# Side-chain variants of a minibinder against Imm6

The surface of the Thermoactinomyces immunity protein Imm6 covered by this 68-residue minibinder was largely helical, with acidic side chains lying among exposed hydrophobic ones. The binder faced it with its second and third helices, the loop between them and its N-terminus. All structures and binding outcomes were computed rather than measured, and these predictions would need experimental testing.

Target sequence: MTGIMFGILKVGKAGLAIAWYEHLSEDAKAAYVLCLSEKILVLTRSYPWHQLIRNMMDMCWEWVEGKKYGADDLYYQFDDEEDGLIFIEGEKEVAESPQFMLILHTILEAICYIMWQAYKYEKKDYLPQILDLVSDESIEMDFMAKIKRIHGYQEEWSERLKEYLLKNYPARSDKQIKREELLKLIS

Starting binder sequence: HKTKDELFDEVLEFIEENGLSEEDAEEVIKRYKAFAAASPDGRKIPGGVIFMFFRVIRRYLKKKRAAQ

Folding the sequences together gives this model.
Amino acid sequence: MTGIMFGILKVGKAGLAIAWYEHLSEDAKAAYVLCLSEKILVLTRSYPWHQLIRNMMDMCWEWVEGKKYGADDLYYQFDDEEDGLIFIEGEKEVAESPQFMLILHTILEAICYIMWQAYKYEKKDYLPQILDLVSDESIEMDFMAKIKRIHGYQEEWSERLKEYLLKNYPARSDKQIKREELLKLIS
Amino acid sequence: HKTKDELFDEVLEFIEENGLSEEDAEEVIKRYKAFAAASPDGRKIPGGVIFMFFRVIRRYLKKKRAAQ
Repeated sequence: MTGIMFGILKVGKAGLAIAWYEHLSEDAKAAYVLCLSEKILVLTRSYPWHQLIRNMMDMCWEWVEGKKYGADDLYYQFDDEEDGLIFIEGEKEVAESPQFMLILHTILEAICYIMWQAYKYEKKDYLPQILDLVSDESIEMDFMAKIKRIHGYQEEWSERLKEYLLKNYPARSDKQIKREELLKLIS
Repeated sequence: HKTKDELFDEVLEFIEENGLSEEDAEEVIKRYKAFAAASPDGRKIPGGVIFMFFRVIRRYLKKKRAAQ
């Protein structure tokens, strides 16, 4: 027991670094990136391809809220040869605009995170190649790194969501996400 | 996964391997530049993202040829 006092205290104090999102339920992690993505999706309202993104975002929300779709259902909508979300980056106004490409890629980071969570939730022994390097670290290292570069992004949106989600949806919580509650916080 | 510079080398290789016209090569490079500007500096680009970039390029070229 004496070695536990010194050894554990040294390891416990020196070795423990927990990212803030590790304190969230898995659904809350997904809801965080989706909710922030809603704020930048409005920048695309005037384009005909906006509706494709809106539809995919709705499927992702329905998965987060109630697991309505399978992981493969989300991926097939993302990767569809006719209406696949991946092909929006080929639209002229996106392909020729670093700003719209950044907006699209930011939303795609969120969608890929939800798809990754869906494959993890189902415990599939396979993963689409686009998801190979997705992890919880992607929340900060990929999604937040991009959204902070978008003109009009407000850091208080993230601060409000973090505070609310940490209080109401802690790790291991089974509480169901309600999209309207979260969207209201940053409306 | 690759850096932006490594991806550009792959774009040049793609242009050569597919025998793209000067017009098509210029368009592909333009699309690469917009893509690269959206990517964070110092972050490697996942292989799946690179795969999707070229898939979008191939679809663009396919549709352009069909319209001719």

At each step of this computational series, a variant was compared with its parent, the best design up to that point. Every mutation was in the binder.

## The patch around target Leu133

Step 1 combined H1M+P46A+G48I+V56G. Binder His1 and Pro46 had rested on target Leu133, Gly48 had grazed target Gln129 and Ile130, and Val56 had lain against target Phe87 and Glu89. The variant ranked lower, and its placement on the target was uncertain. Trimming the side chains at positions 46 and 56 may have cost packing, but no single mutation could be blamed.

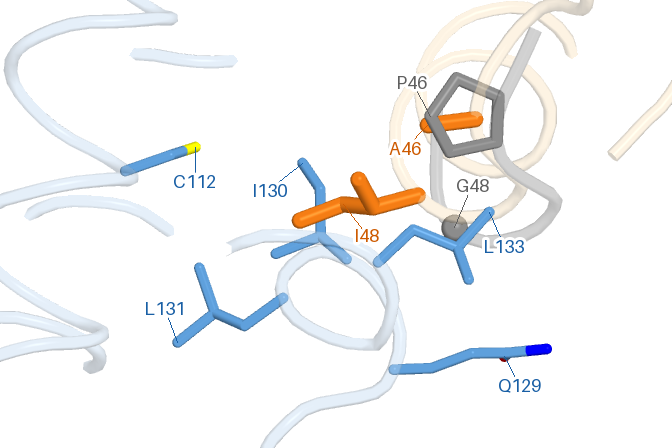
G48I and P46A are overlaid on the parent's pose near target Gln129, Ile130 and Leu133, with old side chains in gray, new ones in orange and target residues in blue. Only one of the repeated predictions is pictured each time, with dashes for its possible hydrogen bonds; the discussion ignores those that don't recur across predictions.

Step 2 made H1M alone, replacing the histidine that lay on target Leu133. Predicted binding was greatly improved, and the mutation was carried forward. Met1 met the same leucine, while binder Arg43 gained a hydrogen bond to the backbone of target Met141 and binder Val56 lost contact with target Glu89. A flexible, nonpolar side chain plausibly suited leucine better than a polar ring, although the contacts hardly explained so large an effect. The loss in step 1 therefore probably involved the accompanying mutations.

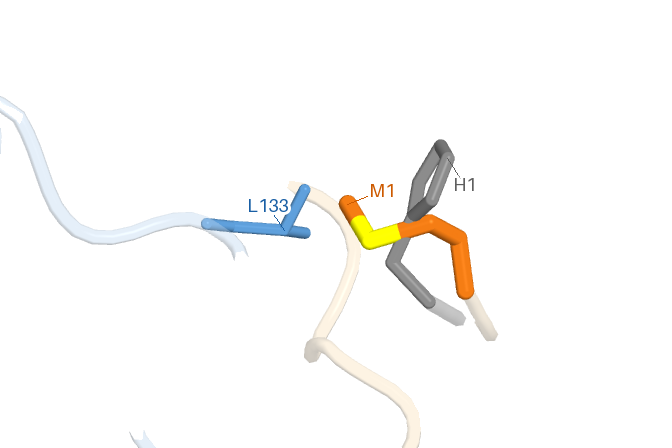
H1M is shown beside target Leu133.

## Binder helix 3, the connecting loop and the end of helix 2

Step 3 introduced R59V in helix 3, where Arg59 had hydrogen-bonded to the backbone of target Glu81 and Glu82 and leaned on target Phe87. The variant ranked far lower. No reliable bound arrangement emerged, but a short, branched valine presumably could not replace a side chain that both reached the target loop and donated hydrogen bonds.

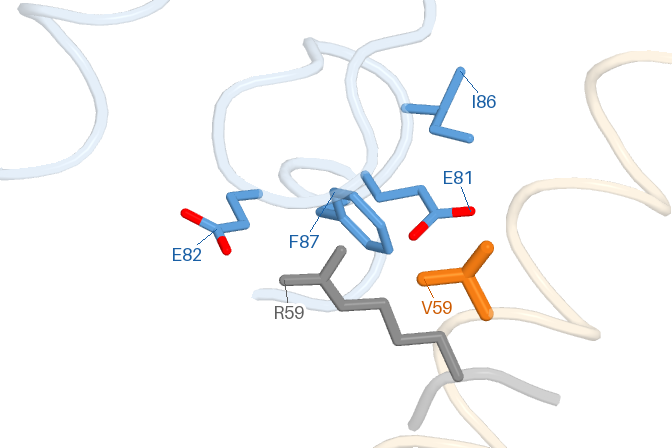
R59V is shown with target Glu81, Glu82, Ile86 and Phe87.

In step 4, R43Y replaced a loop arginine that had formed a salt bridge with target Asp142, touched target Met141 and hydrogen-bonded to its backbone. Predicted binding was sharply reduced, and the complex was poorly defined. The tyrosine may have given up the charge pairing while adding a ring that the loop could not easily accommodate.

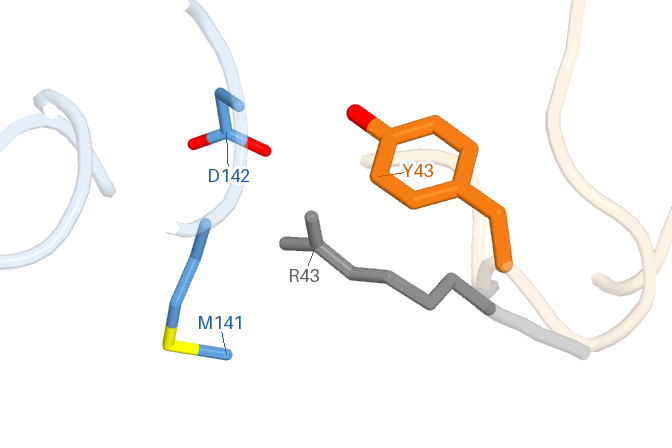
R43Y is overlaid on the parent's pose beside target Met141 and Asp142.

Step 5 placed A37R near the end of helix 2. Ala37 had sat against target Pro98, with its backbone hydrogen-bonded to target Arg149. This design ranked far below the parent and could not be placed with confidence. A long, positive side chain may have crowded this close approach or been repelled by Arg149.

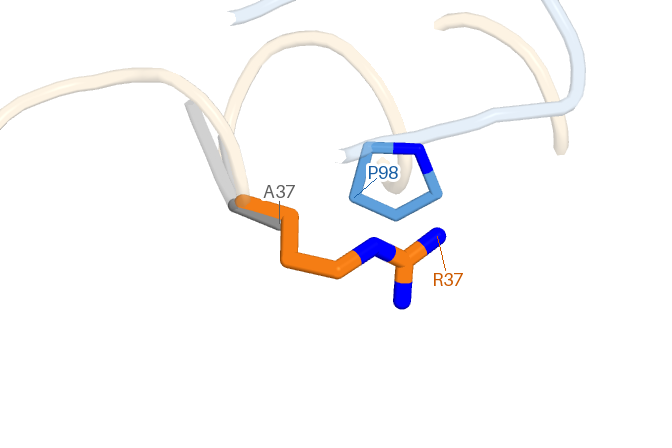
A37R is superimposed on the parent's pose next to target Pro98.

Step 6, R59A, again altered the arginine that reached target Phe87 and the backbone of target Glu81 and Glu82. A large reduction in predicted binding followed, with no dependable model of the complex. Because alanine favors helices, the loss of the arginine's contacts seemed a better explanation for both substitutions than valine's weaker helix preference.

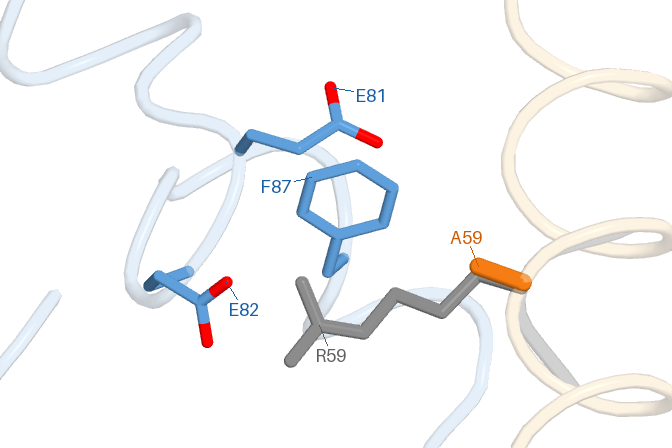
R59A is overlaid on the parent's pose with target Glu81, Glu82 and Phe87.

Step 7 made R43P at the loop position that had engaged target Met141 and Asp142. The variant ranked much lower, and its binding geometry was unresolved. Proline could not form the salt bridge, and its ring may also have forced an unsuitable backbone shape on the loop.

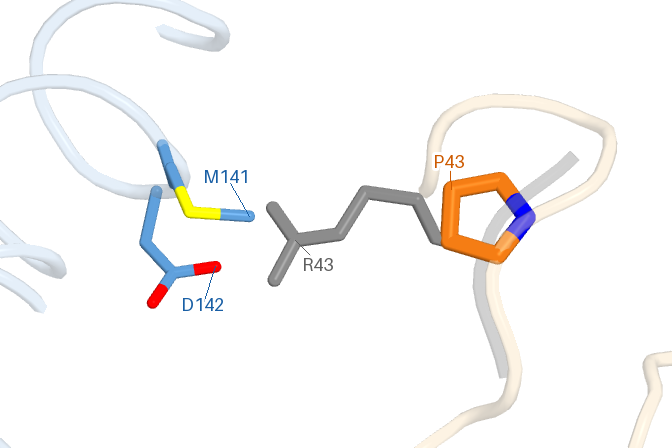
R43P is laid onto the parent's pose near target Met141 and Asp142.

Step 8 exchanged the same partner of target Met141 and Asp142 through R43L. Predicted binding was again greatly reduced, without a trustworthy placement. A hydrophobic side chain near Met141 was apparently not enough. Tyrosine, proline and leucine may each have removed the arginine's polar contacts without giving the loop anything useful in return.

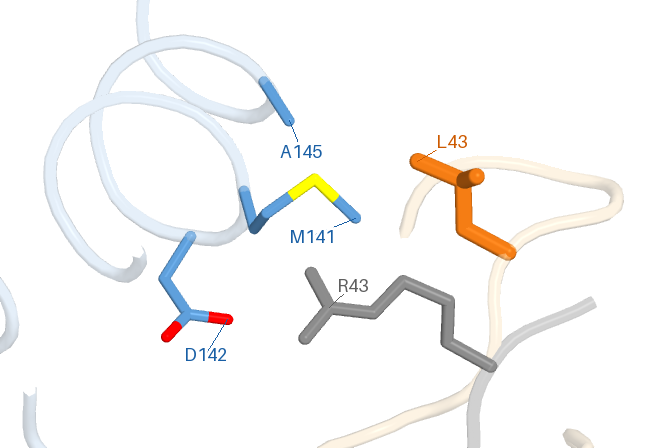
R43L is shown with target Met141, Asp142 and Ala145.

## In and beside binder helix 2

Step 9 introduced A34V, where Ala34 had only brushed target Val94, Ala95, Ser97, Pro98 and Met101. The variant ranked far higher and became the parent, now carrying H1M+A34V. Val34 nestled against target Ala95, Glu96, Ser97, Pro98 and Met101, and binder Val49 gained contact with target Ile130. The added methyl groups probably filled a shallow hollow that alanine had left partly empty.

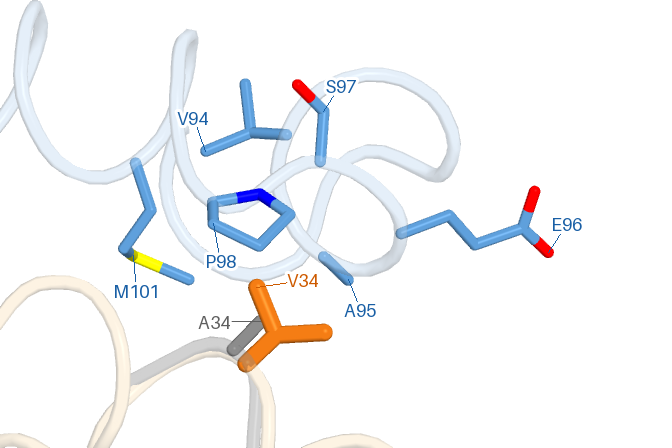
A34V is shown among target Val94, Ala95, Glu96, Ser97, Pro98 and Met101.

In step 10, S39E changed a loop serine that had made marginal contact with target Arg149. Predicted binding was reduced. Glu39 formed a hydrogen bond with target His105 and a salt bridge with target Lys146, but also lay close to target Glu109. Binder Ala38 gained contact with His105, whereas binder Ala37 and Val49 lost their packing on target Pro98 and Ile130, respectively, and binder Arg43 lost its hydrogen bond to target Met141. Charge repulsion and disturbed packing may have outweighed the new polar interactions.

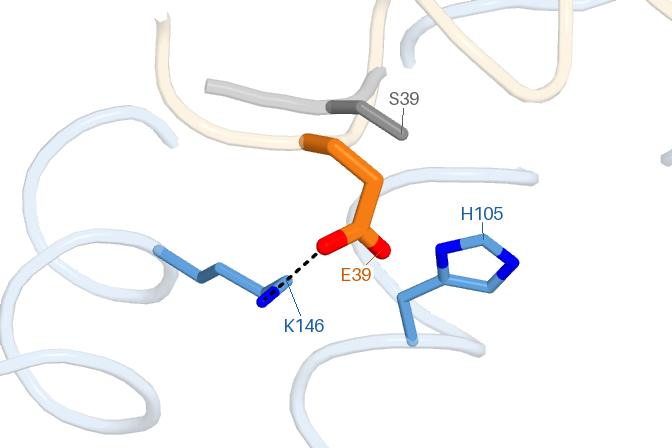
S39E is shown with target His105 and Lys146.

Step 11 made K30R, replacing a lysine that had lain along target Glu96 and formed a salt bridge with it. The design ranked lower. Arg30 hydrogen-bonded to the backbone of target Ala95 and no longer engaged Glu96. Although the positive charge was conserved, the new bond seemed a poor trade for the ion pair.

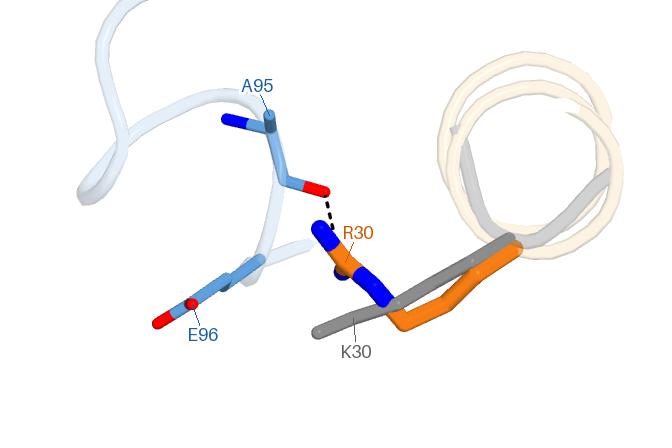
K30R is shown beside target Ala95 and Glu96.

## Across the two-helix binding face

Step 12 combined V34A+G48P+R55K+R59A. Val34 had occupied the hollow beside target Pro98, and Gly48 had skimmed target Gln129 and Ile130. Arg55 had formed salt bridges with target Asp79 and Glu81, bonded to the Asp79 backbone and touched target Ile86 and Phe87, while Arg59 had engaged target Glu81, Glu82 and Phe87. Predicted binding was strongly reduced, leaving no well-defined complex. Reversing A34V and repeating R59A could plausibly account for this, so little could be concluded about the other two mutations.

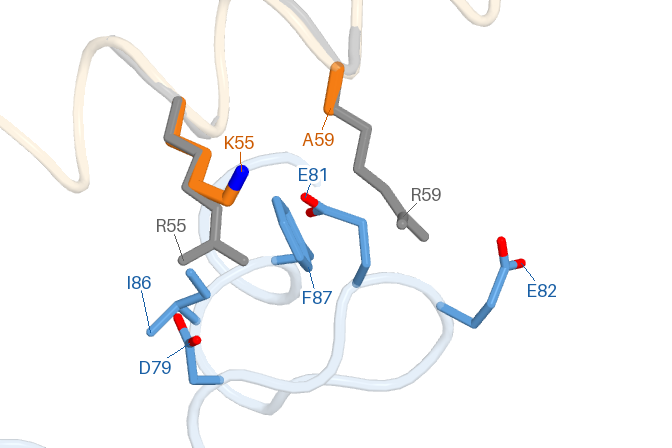
R55K and R59A are overlaid on the parent's pose with target Asp79, Glu81, Glu82, Ile86 and Phe87.

Step 13 introduced A37Y+G48T+M52H+R55H. Ala37 had contacted target Pro98 and Arg149, Gly48 had lain at the edge of target Gln129 and Ile130, Met52 had spanned target Ile86 and Ile130, and Arg55 had paired with target Asp79 and Glu81. The variant ranked far lower. Tyr37 touched target Pro98 and Leu102 and hydrogen-bonded to target Gln99, while Thr48 made little contact. His52 bonded to Asp79 and met target Ile86 and Phe87 but left Ile130, and His55 retained only Phe87. Binder Arg31, Ala38 and Arg43 also lost hydrogen bonds. The missing salt bridges were a likely contributor, though their effect was not isolated.

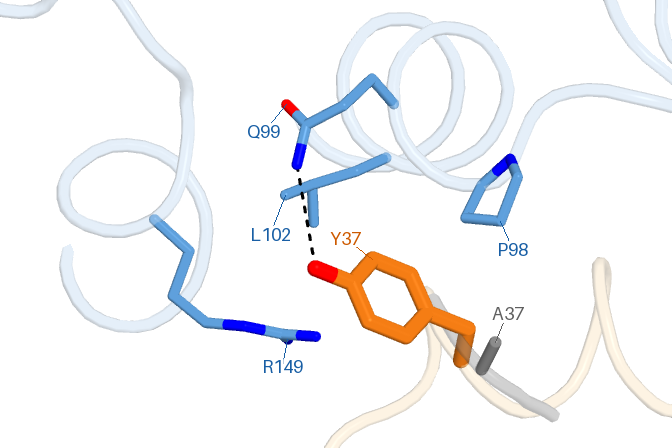
A37Y is shown with target Pro98, Gln99, Leu102 and Arg149.

Step 14 comprised R31W+F35Q+F53L+R59W. Arg31 had bonded to the backbone of target Gly90 and rested on target Ala95. Phe35 had pressed against target Glu89 and His105, Phe53 had scarcely reached Glu89, and Arg59 had held the target backbone at Glu81 and Glu82. Predicted binding was much reduced, and the binder's position was uncertain. Exchanging flexible hydrogen-bond donors for bulky rings, along with removing the Phe35 ring, may have disrupted both helices' contacts.

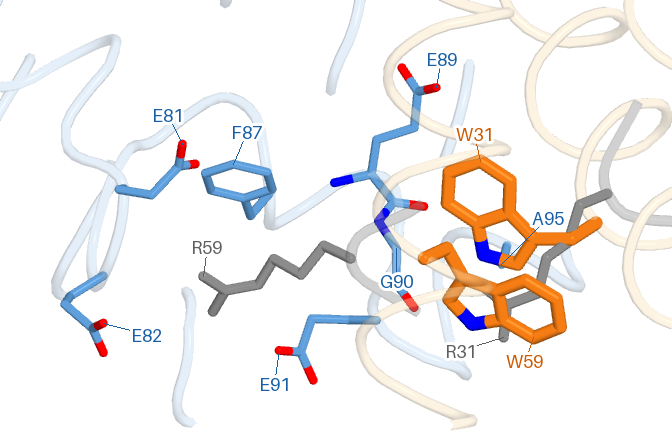
R59W and R31W are superimposed on the parent's pose near target Glu81, Glu82, Phe87, Gly90 and Ala95.

Step 15 combined R43G+G47D+G48P+F51D. Arg43 had engaged target Met141 and Asp142. At the start of helix 3, Gly47, Gly48 and Phe51 had lightly touched target Gln129, with Gly48 also grazing target Ile130. Predicted binding was improved, and all four mutations were carried forward. Pro48 settled against Gln129 and Ile130, whereas Gly43, Asp47 and Asp51 made no persistent target contact. Binder Met1, Val49 and Arg55 lost their packing on target Leu133, Ile130 and Ile86, respectively.

Proline and aspartate often suit the beginning of a helix, and glycine may have allowed a loop shape unavailable to tyrosine, proline or leucine. None of the four could be credited individually, but Arg43 was evidently dispensable in this combination.

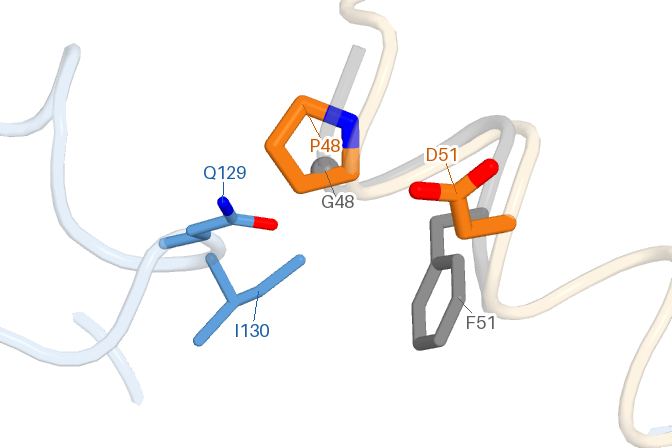
G48P and F51D are shown with target Gln129 and Ile130.

Step 16 made V34E+A37I+P40M+R55H. Val34 had fitted against target Ala95 through Pro98 and Met101, Ala37 had met target Pro98 and Arg149, Pro40 had just reached Arg149, and Arg55 had paired with target Asp79 and Glu81. The variant ranked far below its parent, with no reliable bound structure. A carboxylate in the mostly nonpolar hollow near target Glu96 and the removal of the charge at position 55 were plausible causes that could not be separated.

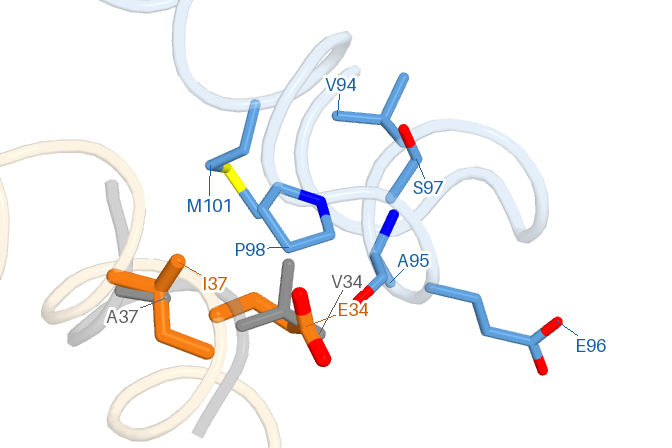
V34E and A37I are shown with target Val94 through Pro98 and Met101.

Step 17 introduced R31D, replacing the arginine that had bonded to the backbone of target Gly90 and leaned on target Ala95. Predicted binding was greatly reduced. Asp31 kept only a glancing contact with Ala95, although binder Arg55 and Val56 gained contact with target Ile86. The short aspartate could not donate the hydrogen bond, and its charge probably suited this acidic surface poorly.

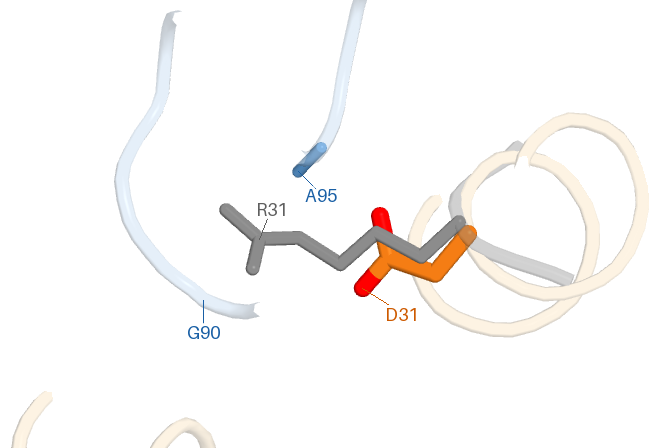
R31D is shown beside target Gly90 and Ala95.

## The interface as a whole

The best design came from step 15 and carried H1M+A34V+R43G+G47D+G48P+F51D. It ranked far higher than the starting binder, and its interface was predicted with confidence.

Final binder sequence: MKTKDELFDEVLEFIEENGLSEEDAEEVIKRYKVFAAASPDGGKIPDPVIDMFFRVIRRYLKKKRAAQ

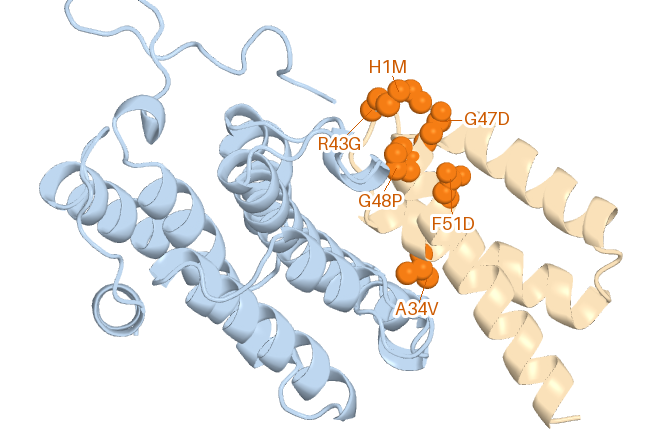
The final complex is shown with the target in pale blue, the binder in pale orange and the side chains that differ from the start as orange spheres.

On binder helix 2, the predictions favored a compact hydrophobic valine at position 34, against target Pro98 and Met101. They also favored Lys30 for pairing with target Glu96, and Arg31 for reaching the backbone of target Gly90. The aromatic Phe35 and the small Ala37 and Ala38 completed this binder face.

On helix 3, the predictions favored long, positive side chains facing target Asp79, Glu81 and Glu82. Single mutations supported Arg59, whereas Arg55 was changed only in combinations. Binder Met52 and Val56 supplied nonpolar cover for target Ile86 and Phe87, and binder Pro46 covered target Leu133. Methionine was preferred to histidine at position 1, although its contact did not persist, and Pro48 was favored as a set with Gly43, Asp47 and Asp51.

The predictions argued against shortening Arg59, reversing the charge at position 31, placing arginine at 30 or 37, introducing glutamate at 39, and putting tyrosine, proline or leucine alone at 43. New hydrogen bonds generally did not improve predicted binding when they came at the expense of existing packing or salt bridges.